# Shaping a minibinder for a bacterial Yx(FWY)xxD lipoprotein

The starting design is a 71-residue helical minibinder that rests its second and third helices against a bacterial lipoprotein with a Yx(FWY)xxD motif.

Target sequence: MNWKLALNGAVAGAALLVAACGSYGTSAYGTSASPSSNGRYPGVTSSTAGTPAPPATATVSLRNTPLGQILVDGSGRTLYLFEADKANISNCYGDCASVWPPLIASSTPTGGGGINQSLLTTTTRKDGSLEVVYNGHPLYYFVSDKQAGDTTGQAISSFGADWYVISATGSKVDKG

Starting binder sequence: QNIIFKIIIDLIINYFKEKGDKEGMRRVYRILKEESSIIMLKALKEGDDELLKLVLSFMDQAEKKFKKELQ

A model of the two together, with the target as the first chain:
């Protein structure tokens, strides 16, 4: 059991902040955490990225859930929109993408029954990969969804905005 | 837990506001982000969903309050 983690945000956080305030010249704390930058995220296979699998055609389908009929991928994994994304622009990178991995496609995505194919497009991420977009919303997974039909990312506020599952019409499902 | 996070964040912000020390506040916020990223990556590596949700909640509250003060 990590006592440090059990006290997260309470005593340990306060003690660290006091020490940091008294030691302005020790700003290197930020740079010493550089190994936590983009190269080590579990959702980005940086440690084994020497031979990535060829991107497959992404499939977007619908699944009935207690939240209603929502967008899922071809395996039934729930897809989310990020409210900070505007006009097809993907804004989730770094730590964000480690928690909310984007749905990547090699080309035009395919919609299952009930999906409006005209709303399925792609946007180019900074690294050149194509992220699937539905009704102007770049699409993401949530890392804590463990099986098909999980919606544990619904209405989470993280990385500066809220995250929602998406209806067949491409609107957020705000059951909040 | 959310109320504890709010109290701690408010105490930190008020400390630097009382001193008029915005640069110190920026420094502390940067440190909070960096430490939270380390904890988040550990939670991801270990599959600790409860810890992940805790650190996400803490950073959401911190970002909202610090961003408001550091504009």
């Amino acid at each position: 059991m990590n006592w440090k983690l059990a006290l997260n945000g309470a005593v340990a956080g306060a003690a660290l902040l006091v020490a940091a305030c008294g030691s302005y010249g020790t700003s290197a704390y930020g740079t010493s955490a550089s190994p936590s930058s983009n190269g080590r995220y579990p959702g980005v296979t940086s440690s084994t990225a020497g031979t990535p699998a060829p991107p497959a055609t992404a499939t977007v389908s619908l699944r009935n859930t207690p939240l209603g009929q929502i967008l899922v991928d071809g395996s039934g994994r729930t897809l989310y929109l990020f409210e900070a994304d505007k006009a097809n622009i993907s804004n989730c990178y770094g730590d964000c993408a480690s928690v909310w991995p984007p749905l990547i496609a090699s080309s035009t995505p395919t919609g299952g029954g009930g999906i409006n194919q005209s709303l399925l497009t792609t946007t180019t991420r900074k690294d050149g990969s194509l992220e699937v977009v539905y009704n102007g919303h770049p699409l993401y997974y949530f890392v804590s969804d463990k099986q098909a039909g999980d919606t544990t990312g619904q209405a989470i506020s993280s990385f500066g905005a809220d995250w929602y599952v998406i209806s067949a019409t491409g609107s957020k499902v705000d059951k909040g | 837990q959310n109320i504890i996070f709010k109290i701690i964040i408010d105490l930190i912000i008020n400390y630097f506001k009382e001193k008029g020390d915005k640069e110190g506040m920026r420094r502390v916020y940067r440190i909070l982000k960096e430490e939270s990223s380390i904890i988040m990556l550990k939670a991801l590596k270990e599959g600790d969903d409860e810890l992940l949700k805790l650190v996400l909640s803490f950073m959401d509250q911190a970002e909202k309050k610090f961003k408001k003060e550091l504009q």

All structures and outcomes here are computed predictions, untested by experiment.

The binder's Met40, Leu52 and Leu56 gather around the target's Val99, with Met40 and Leu56 also reaching Phe159. Nearby, binder Leu44 meets target Ser98 and Val143. Polar contacts flank this patch: binder Ser37 hydrogen-bonds to target Asp95, while binder Asp49 hydrogen-bonds to Ser144 and forms a salt bridge with Lys146.

Each variant is built on and compared with the parent, the best design so far. Mutations always refer to the binder.

## The Val99 patch and its polar rim

Relative to the parent, the combination of I8T, I31F, L41F and D49Q is predicted to weaken association greatly. Of these positions, only Asp49 has steady target contacts beforehand. Glutamine can hydrogen-bond but has no charge to pair with the target's Lys146, a possible cause. The variant has no reliable pose in which to check this.

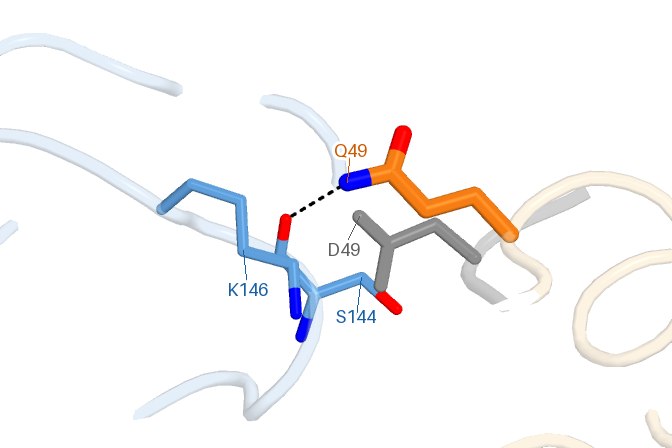
D49Q beside target Ser144 and Lys146, with the old side chain gray, the new one orange and target residues blue. In every panel, a dashed line is a polar contact in that particular model; some don't hold up in repeat predictions, and the text doesn't count them.

The predicted effect of D21H, R30M, E34M and L56H on binding is strongly negative, and the binder's placement becomes uncertain. The first three positions lie away from the contacts, whereas Leu56 nestles among the target's Val99, Phe142, Ser158 and Phe159. A polar, flat histidine probably suits that greasy site poorly.

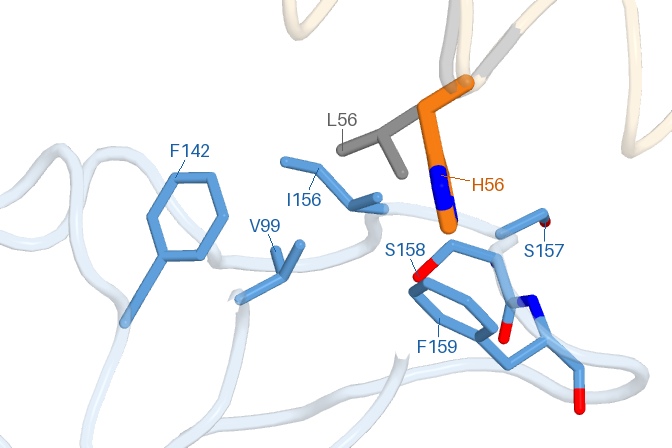
L56H laid onto the parent's pose, near target Val99, Phe142, Ser158 and Phe159.

Upon Y15F, E34Q, I39Y and L44Y, the complex is predicted to form much less readily. Only Leu44 is an interface residue in the parent, lying against the target's Ser98 and Val143. Tyrosine may be too bulky there, though no dependable pose emerges to show a clash.

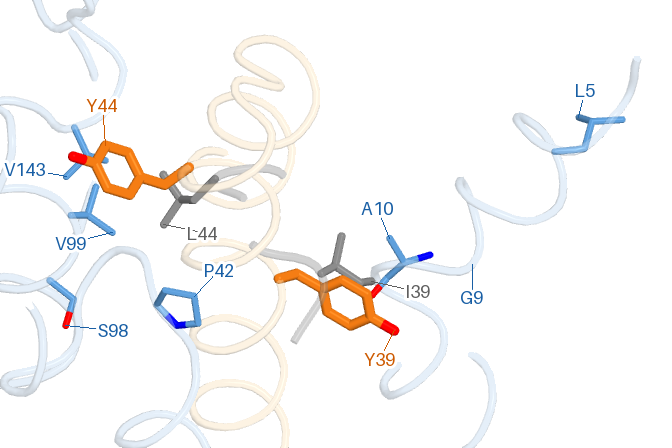
L44Y and I39Y, with target residues including Ser98, Val99 and Val143.

R27E with K53R strengthens the predicted association. Lys53 leans on the target's Phe142, whereas Arg53, in a shifted pose, hydrogen-bonds to Thr152, including its backbone. Arginine's reach and multiple donors plausibly suit this loop. Position 27 has no steady contact before or after, but its charge reversal could also contribute. This variant becomes the parent.

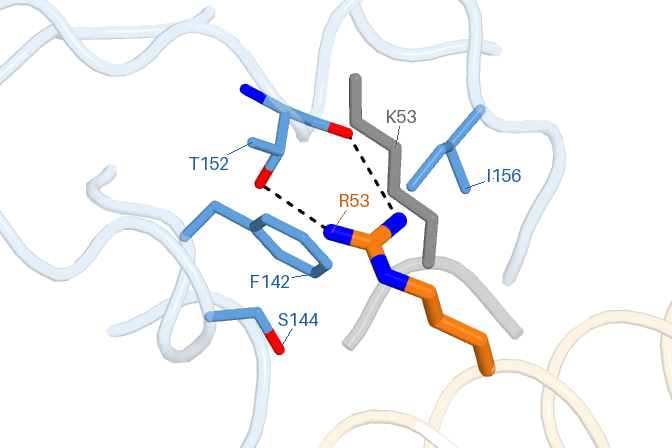
K53R among target Phe142, Ser144, Thr152 and Ile156.

## From Ser157 across to Lys146

The computed effect of E35Y and D60L is strongly negative, leaving no trustworthy pose. In the parent, Glu35 only grazes the target's Leu16, and Asp60 sits against Ser157. Leucine puts a hydrocarbon beside the serine hydroxyl, which may be a poor exchange.

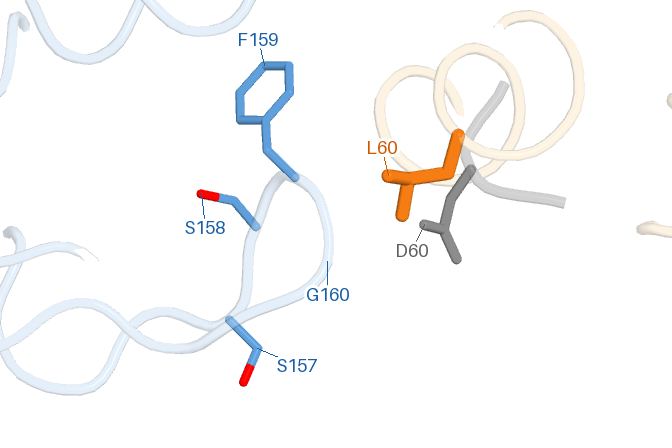
D60L beside target Ser157, Ser158, Phe159 and Gly160.

With L44M and E63Y, the modelled complex forms far less readily and its geometry is unresolved. The parent's Glu63 hydrogen-bonds to the backbone of target Gly160, an interaction tyrosine may not reproduce. Methionine keeps position 44 hydrophobic but changes the shape presented to Ser98 and Val143. Either could matter.

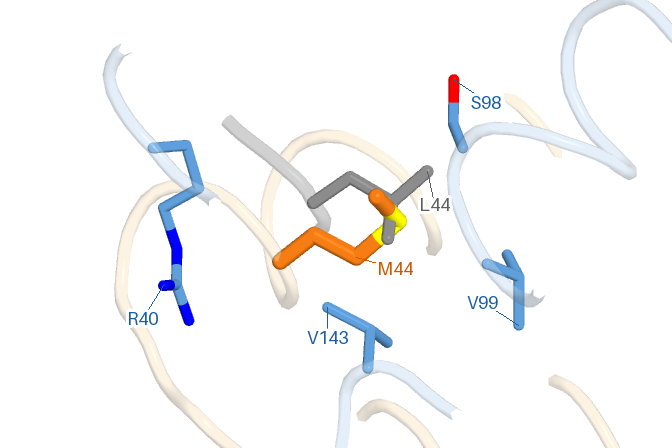
L44M near target Ser98, Val99 and Val143.

Compared with the parent, I8M, I12N, L44I and L52F sharply weaken the predicted association. All four alter nonpolar contacts: Ile8 and Ile12 meet Val18 and Val11 on the target's N-terminal helix, Leu44 meets Ser98 and Val143, and Leu52 meets Val99. Without a credible new pose, the effects of added polarity, branching and bulk cannot be separated.

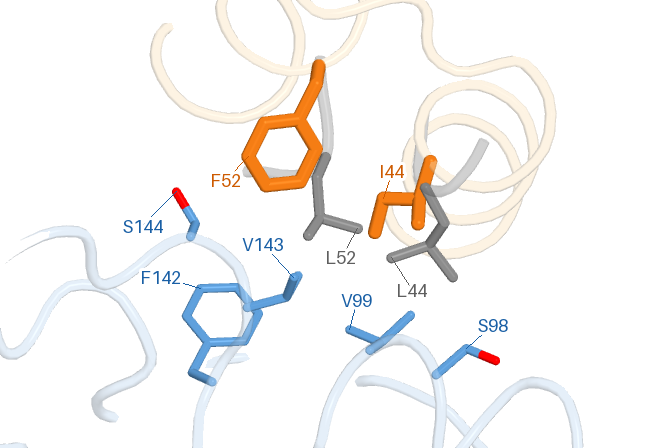
L44I and L52F near target Ser98, Val99 and Val143.

K42Y with D49Y has a strongly negative effect on predicted binding. In a shifted pose, Tyr49 lies against the target's Val143, Ser144 and Lys146, but the aspartate's hydrogen bond and salt bridge are gone. Position 42 loses a faint contact with target Tyr24. Binder Phe16 and Leu56 gain contacts with Trp3 and Phe142 respectively, yet the extra packing apparently cannot replace the polar interactions.

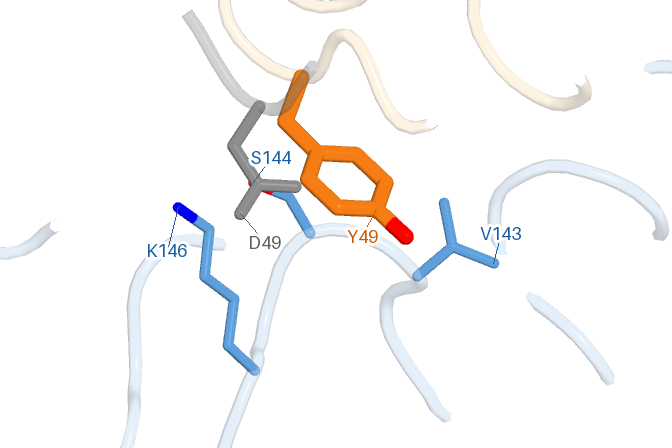
D49Y against target Val143, Ser144 and Lys146.

Upon F5I and D60L, the complex is expected to form much less readily, with no well-defined arrangement. Phe5 has no steady target contact in the parent. D60L has now fared badly with two different partners, which strengthens the suspicion that the site beside target Ser157 prefers a polar residue.

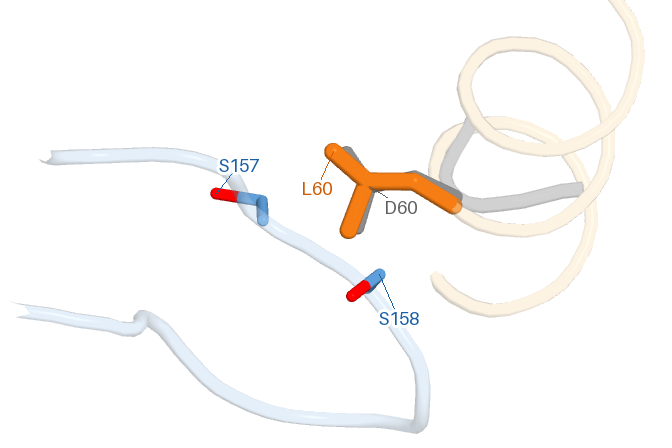
D60L laid onto the parent's pose, beside target Ser157 and Ser158.

## The N-terminal segment and helix 3

E35Q and K42L leave the predicted association about the same as the parent's. The pose is different, however: Gln35 meets the target's Tyr29 where Glu35 brushed Leu16, and Leu42 gives up the lysine's slight contact with Tyr24. These peripheral contacts seem exchangeable. The parent is retained.

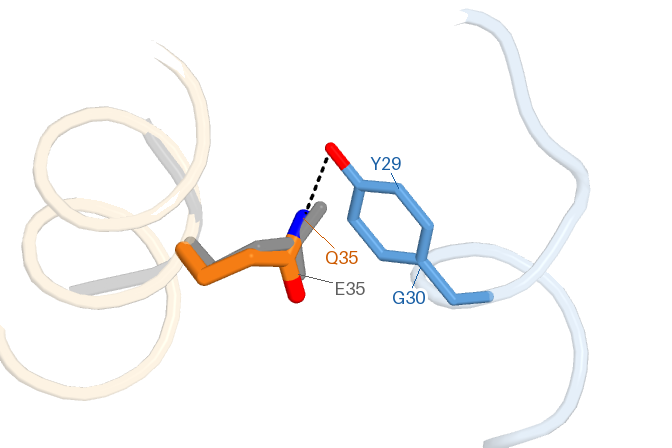
E35Q near target Tyr29 and Gly30, with the old binder laid onto the new pose.

The effect of V28T and R53G on binding is predicted to be strongly negative, and no convincing pose remains. Val28 has no steady contact in the parent, but Arg53 supplies the hydrogen bonds to target Thr152. Glycine removes that side chain and may also loosen helix 3.

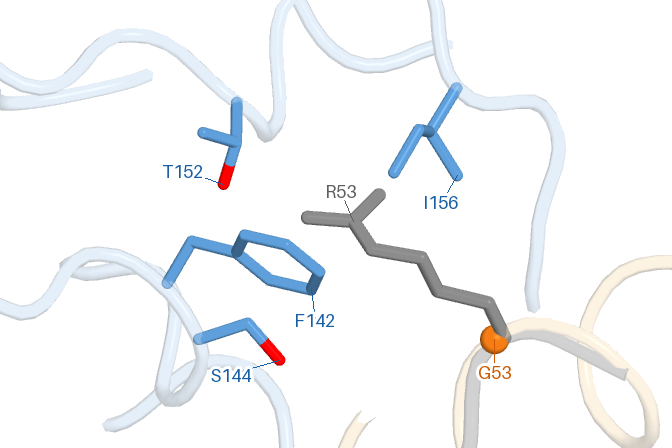
R53G laid onto the parent's pose, near target Phe142 and Thr152.

With F5Y, L51S, L56V and F58M, the modelled complex forms far less readily, and its pose is uncertain. In the parent, Leu51 and Phe58 touch the target's Ala20 and Ala15, while Leu56 spans Val99 and Phe159. Serine sheds hydrophobic surface, and valine is shorter and less comfortable in a helix, so both are plausible causes.

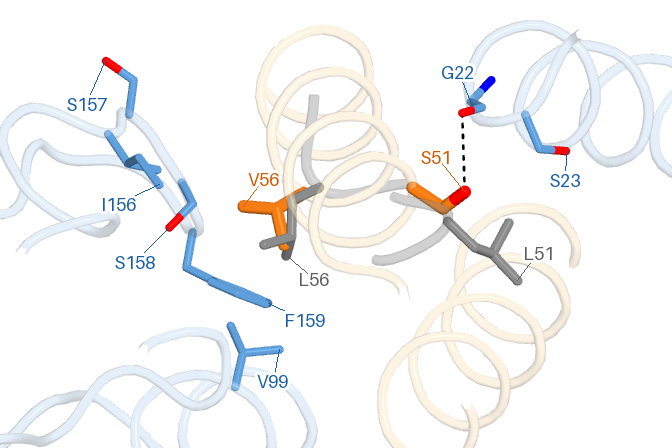
L56V and L51S, with target residues including Ser23, Val99 and Phe159.

Relative to the parent, K42I and F58M make little difference to the predicted association and are not kept. Ile42 has no steady contact, and Met58 meets target Ala19 in place of Ala15. As the pose shifts, binder Val28 gains Asn8 and Met40 loses Val99. Since F58M is tolerated here, it is unlikely to explain the previous result alone.

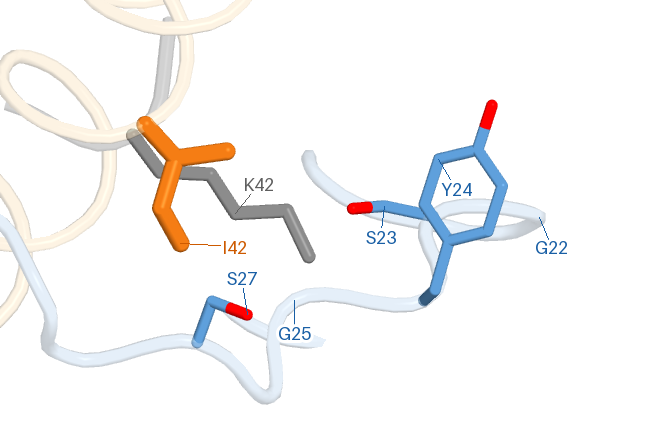
K42I near target Ser23, Tyr24 and Gly25.

I31T, D49W and L51V have a strongly negative computed effect on binding. Tryptophan cannot replace Asp49's salt bridge to target Lys146. The other mutations shrink side chains facing the N-terminal helix, where Ile31 skims Ala12 and Leu51 rests on Ala20. The variant cannot be placed reliably, so their shares are unknown.

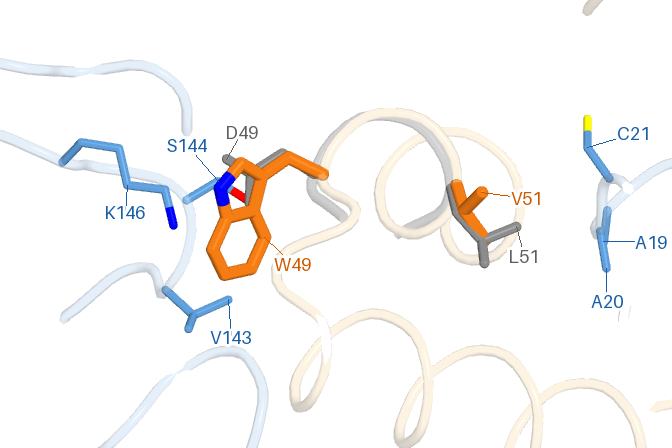
D49W and L51V laid onto the parent's pose, near target Ala20, Ser144 and Lys146.

## Around Val99 and Asp95

Upon D49E and L52D, the complex is predicted to form much less readily and lacks a settled pose. Glutamate keeps the charge at position 49, though its extra length may disturb the fit to target Ser144 and Lys146. L52D is the more drastic change, putting a carboxylate where leucine covered the target's hydrophobic Val99.

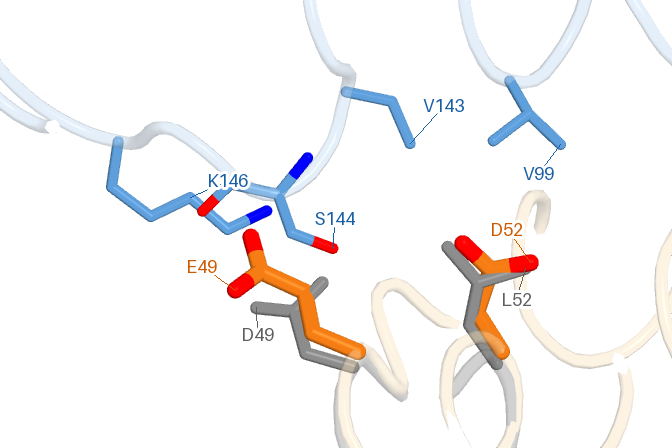
L52D and D49E laid onto the parent's pose, near target Val99, Ser144 and Lys146.

G24N, E35Q and M40L together strengthen the predicted association. Gln35 settles against the target's Leu16, Leu40 keeps Asp95 and Val99 but releases Phe159, and Asn24 makes no steady contact. Elsewhere, binder Asp60 and Lys64 gain hydrogen bonds to Ser157, while Leu52 eases off Val99 and Arg53 loses its bond to the Thr152 backbone. The less flexible leucine may help seat helix 2, but no mutation is isolated. All three pass into the new parent.

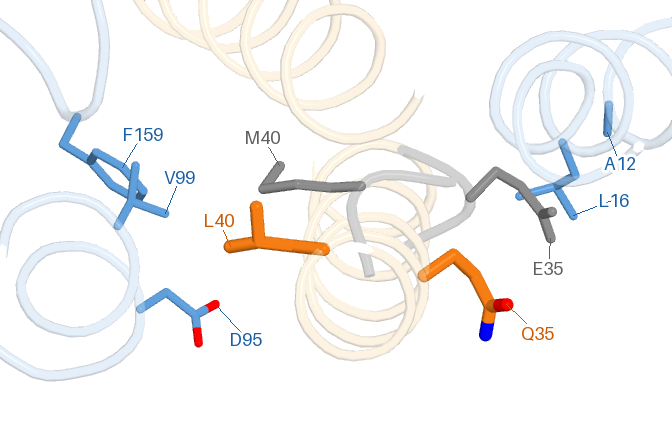
M40L and E35Q, with target Leu16, Asp95, Val99 and Phe159.

The predicted effect of Q35R, L51A, L52F and L56I is strongly negative, with the pose left in doubt. Beforehand, Gln35 contacts target Leu16, Leu51 contacts Ser23, and Leu52 lightly touches Val99, Val143 and Ser144. Leu56 still bridges Val99 and Phe159, so even its isomer isoleucine might fit badly, although the other changes could equally be responsible.

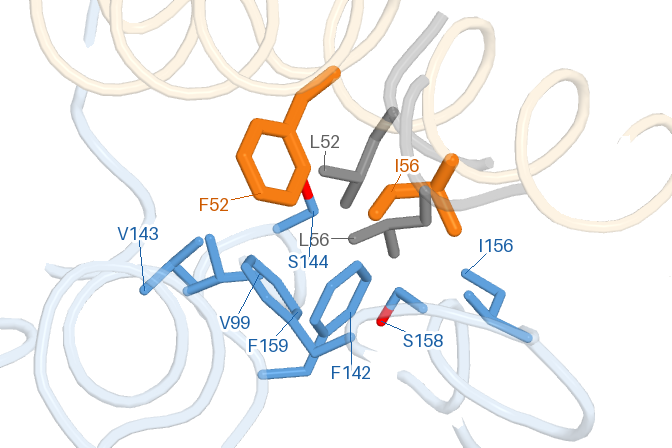
L56I and L52F near target Val99, Val143 and Phe159.

With K6V, I8F, K19R and L41K, the complex is expected to form more readily, and all four are kept. The contacts do not explain why. Phe8 loses the isoleucine's contacts with target Ala15 and Val18, positions 6 and 19 remain without steady partners, and the pose shifts so that binder Asp60 and Lys64 lose their hydrogen bonds to Ser157. Lys41 could offer a favorable charge near target Asp95, but like the leucine it only brushes that residue.

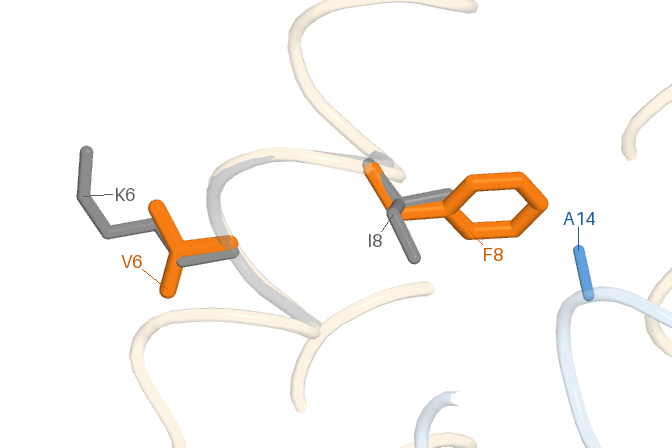
I8F and K6V with target Ala14, the old binder laid onto the new pose.

## What the target wants

This last variant is the best overall, with a confidently modelled interface and predicted binding far better than the starting design's. It carries K6V, I8F, K19R, G24N, R27E, E35Q, M40L, L41K and K53R.

Final binder sequence: QNIIFVIFIDLIINYFKERGDKENMREVYRILKEQSSIILKKALKEGDDELLRLVLSFMDQAEKKFKKELQ

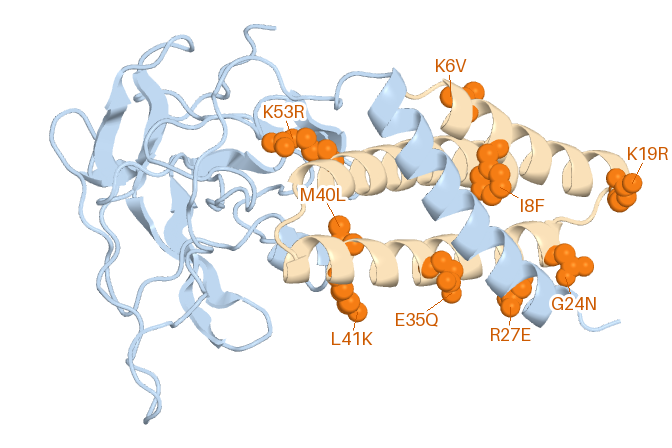
The final complex, with the target pale blue, the binder pale orange and side chains that differ from the start as orange spheres.

The predictions favor a center of medium-sized aliphatic side chains. The binder's Leu40, Leu44 and Leu56 surround the target's Val99, with Leu44 also reaching Val143, and Leu56 and Met59 covering Phe159.

Around that center, they favor matched polar partners: binder Ser37 for target Asp95, a short acidic Asp49 for Ser144 and Lys146, a long hydrogen-bond donor in Arg53 for Thr152, Asp60 beside Ser157, and Glu63 for the Gly160 backbone.

A second, largely nonpolar surface holds the target's N-terminal helix, with binder Phe5, Val28, Leu32 and Leu54 meeting Val18, Leu7, Val11 and Ala19 respectively. These contacts vary between poses and are less certain guides.

The predictions argue against replacing Asp49, changing the size, shape or polarity of Leu44, Leu52 or Leu56, stripping the side chain from position 53, or putting leucine at position 60. Because every variant combines mutations, these cautions rest on shared patterns and chemistry, and none is established for a single residue.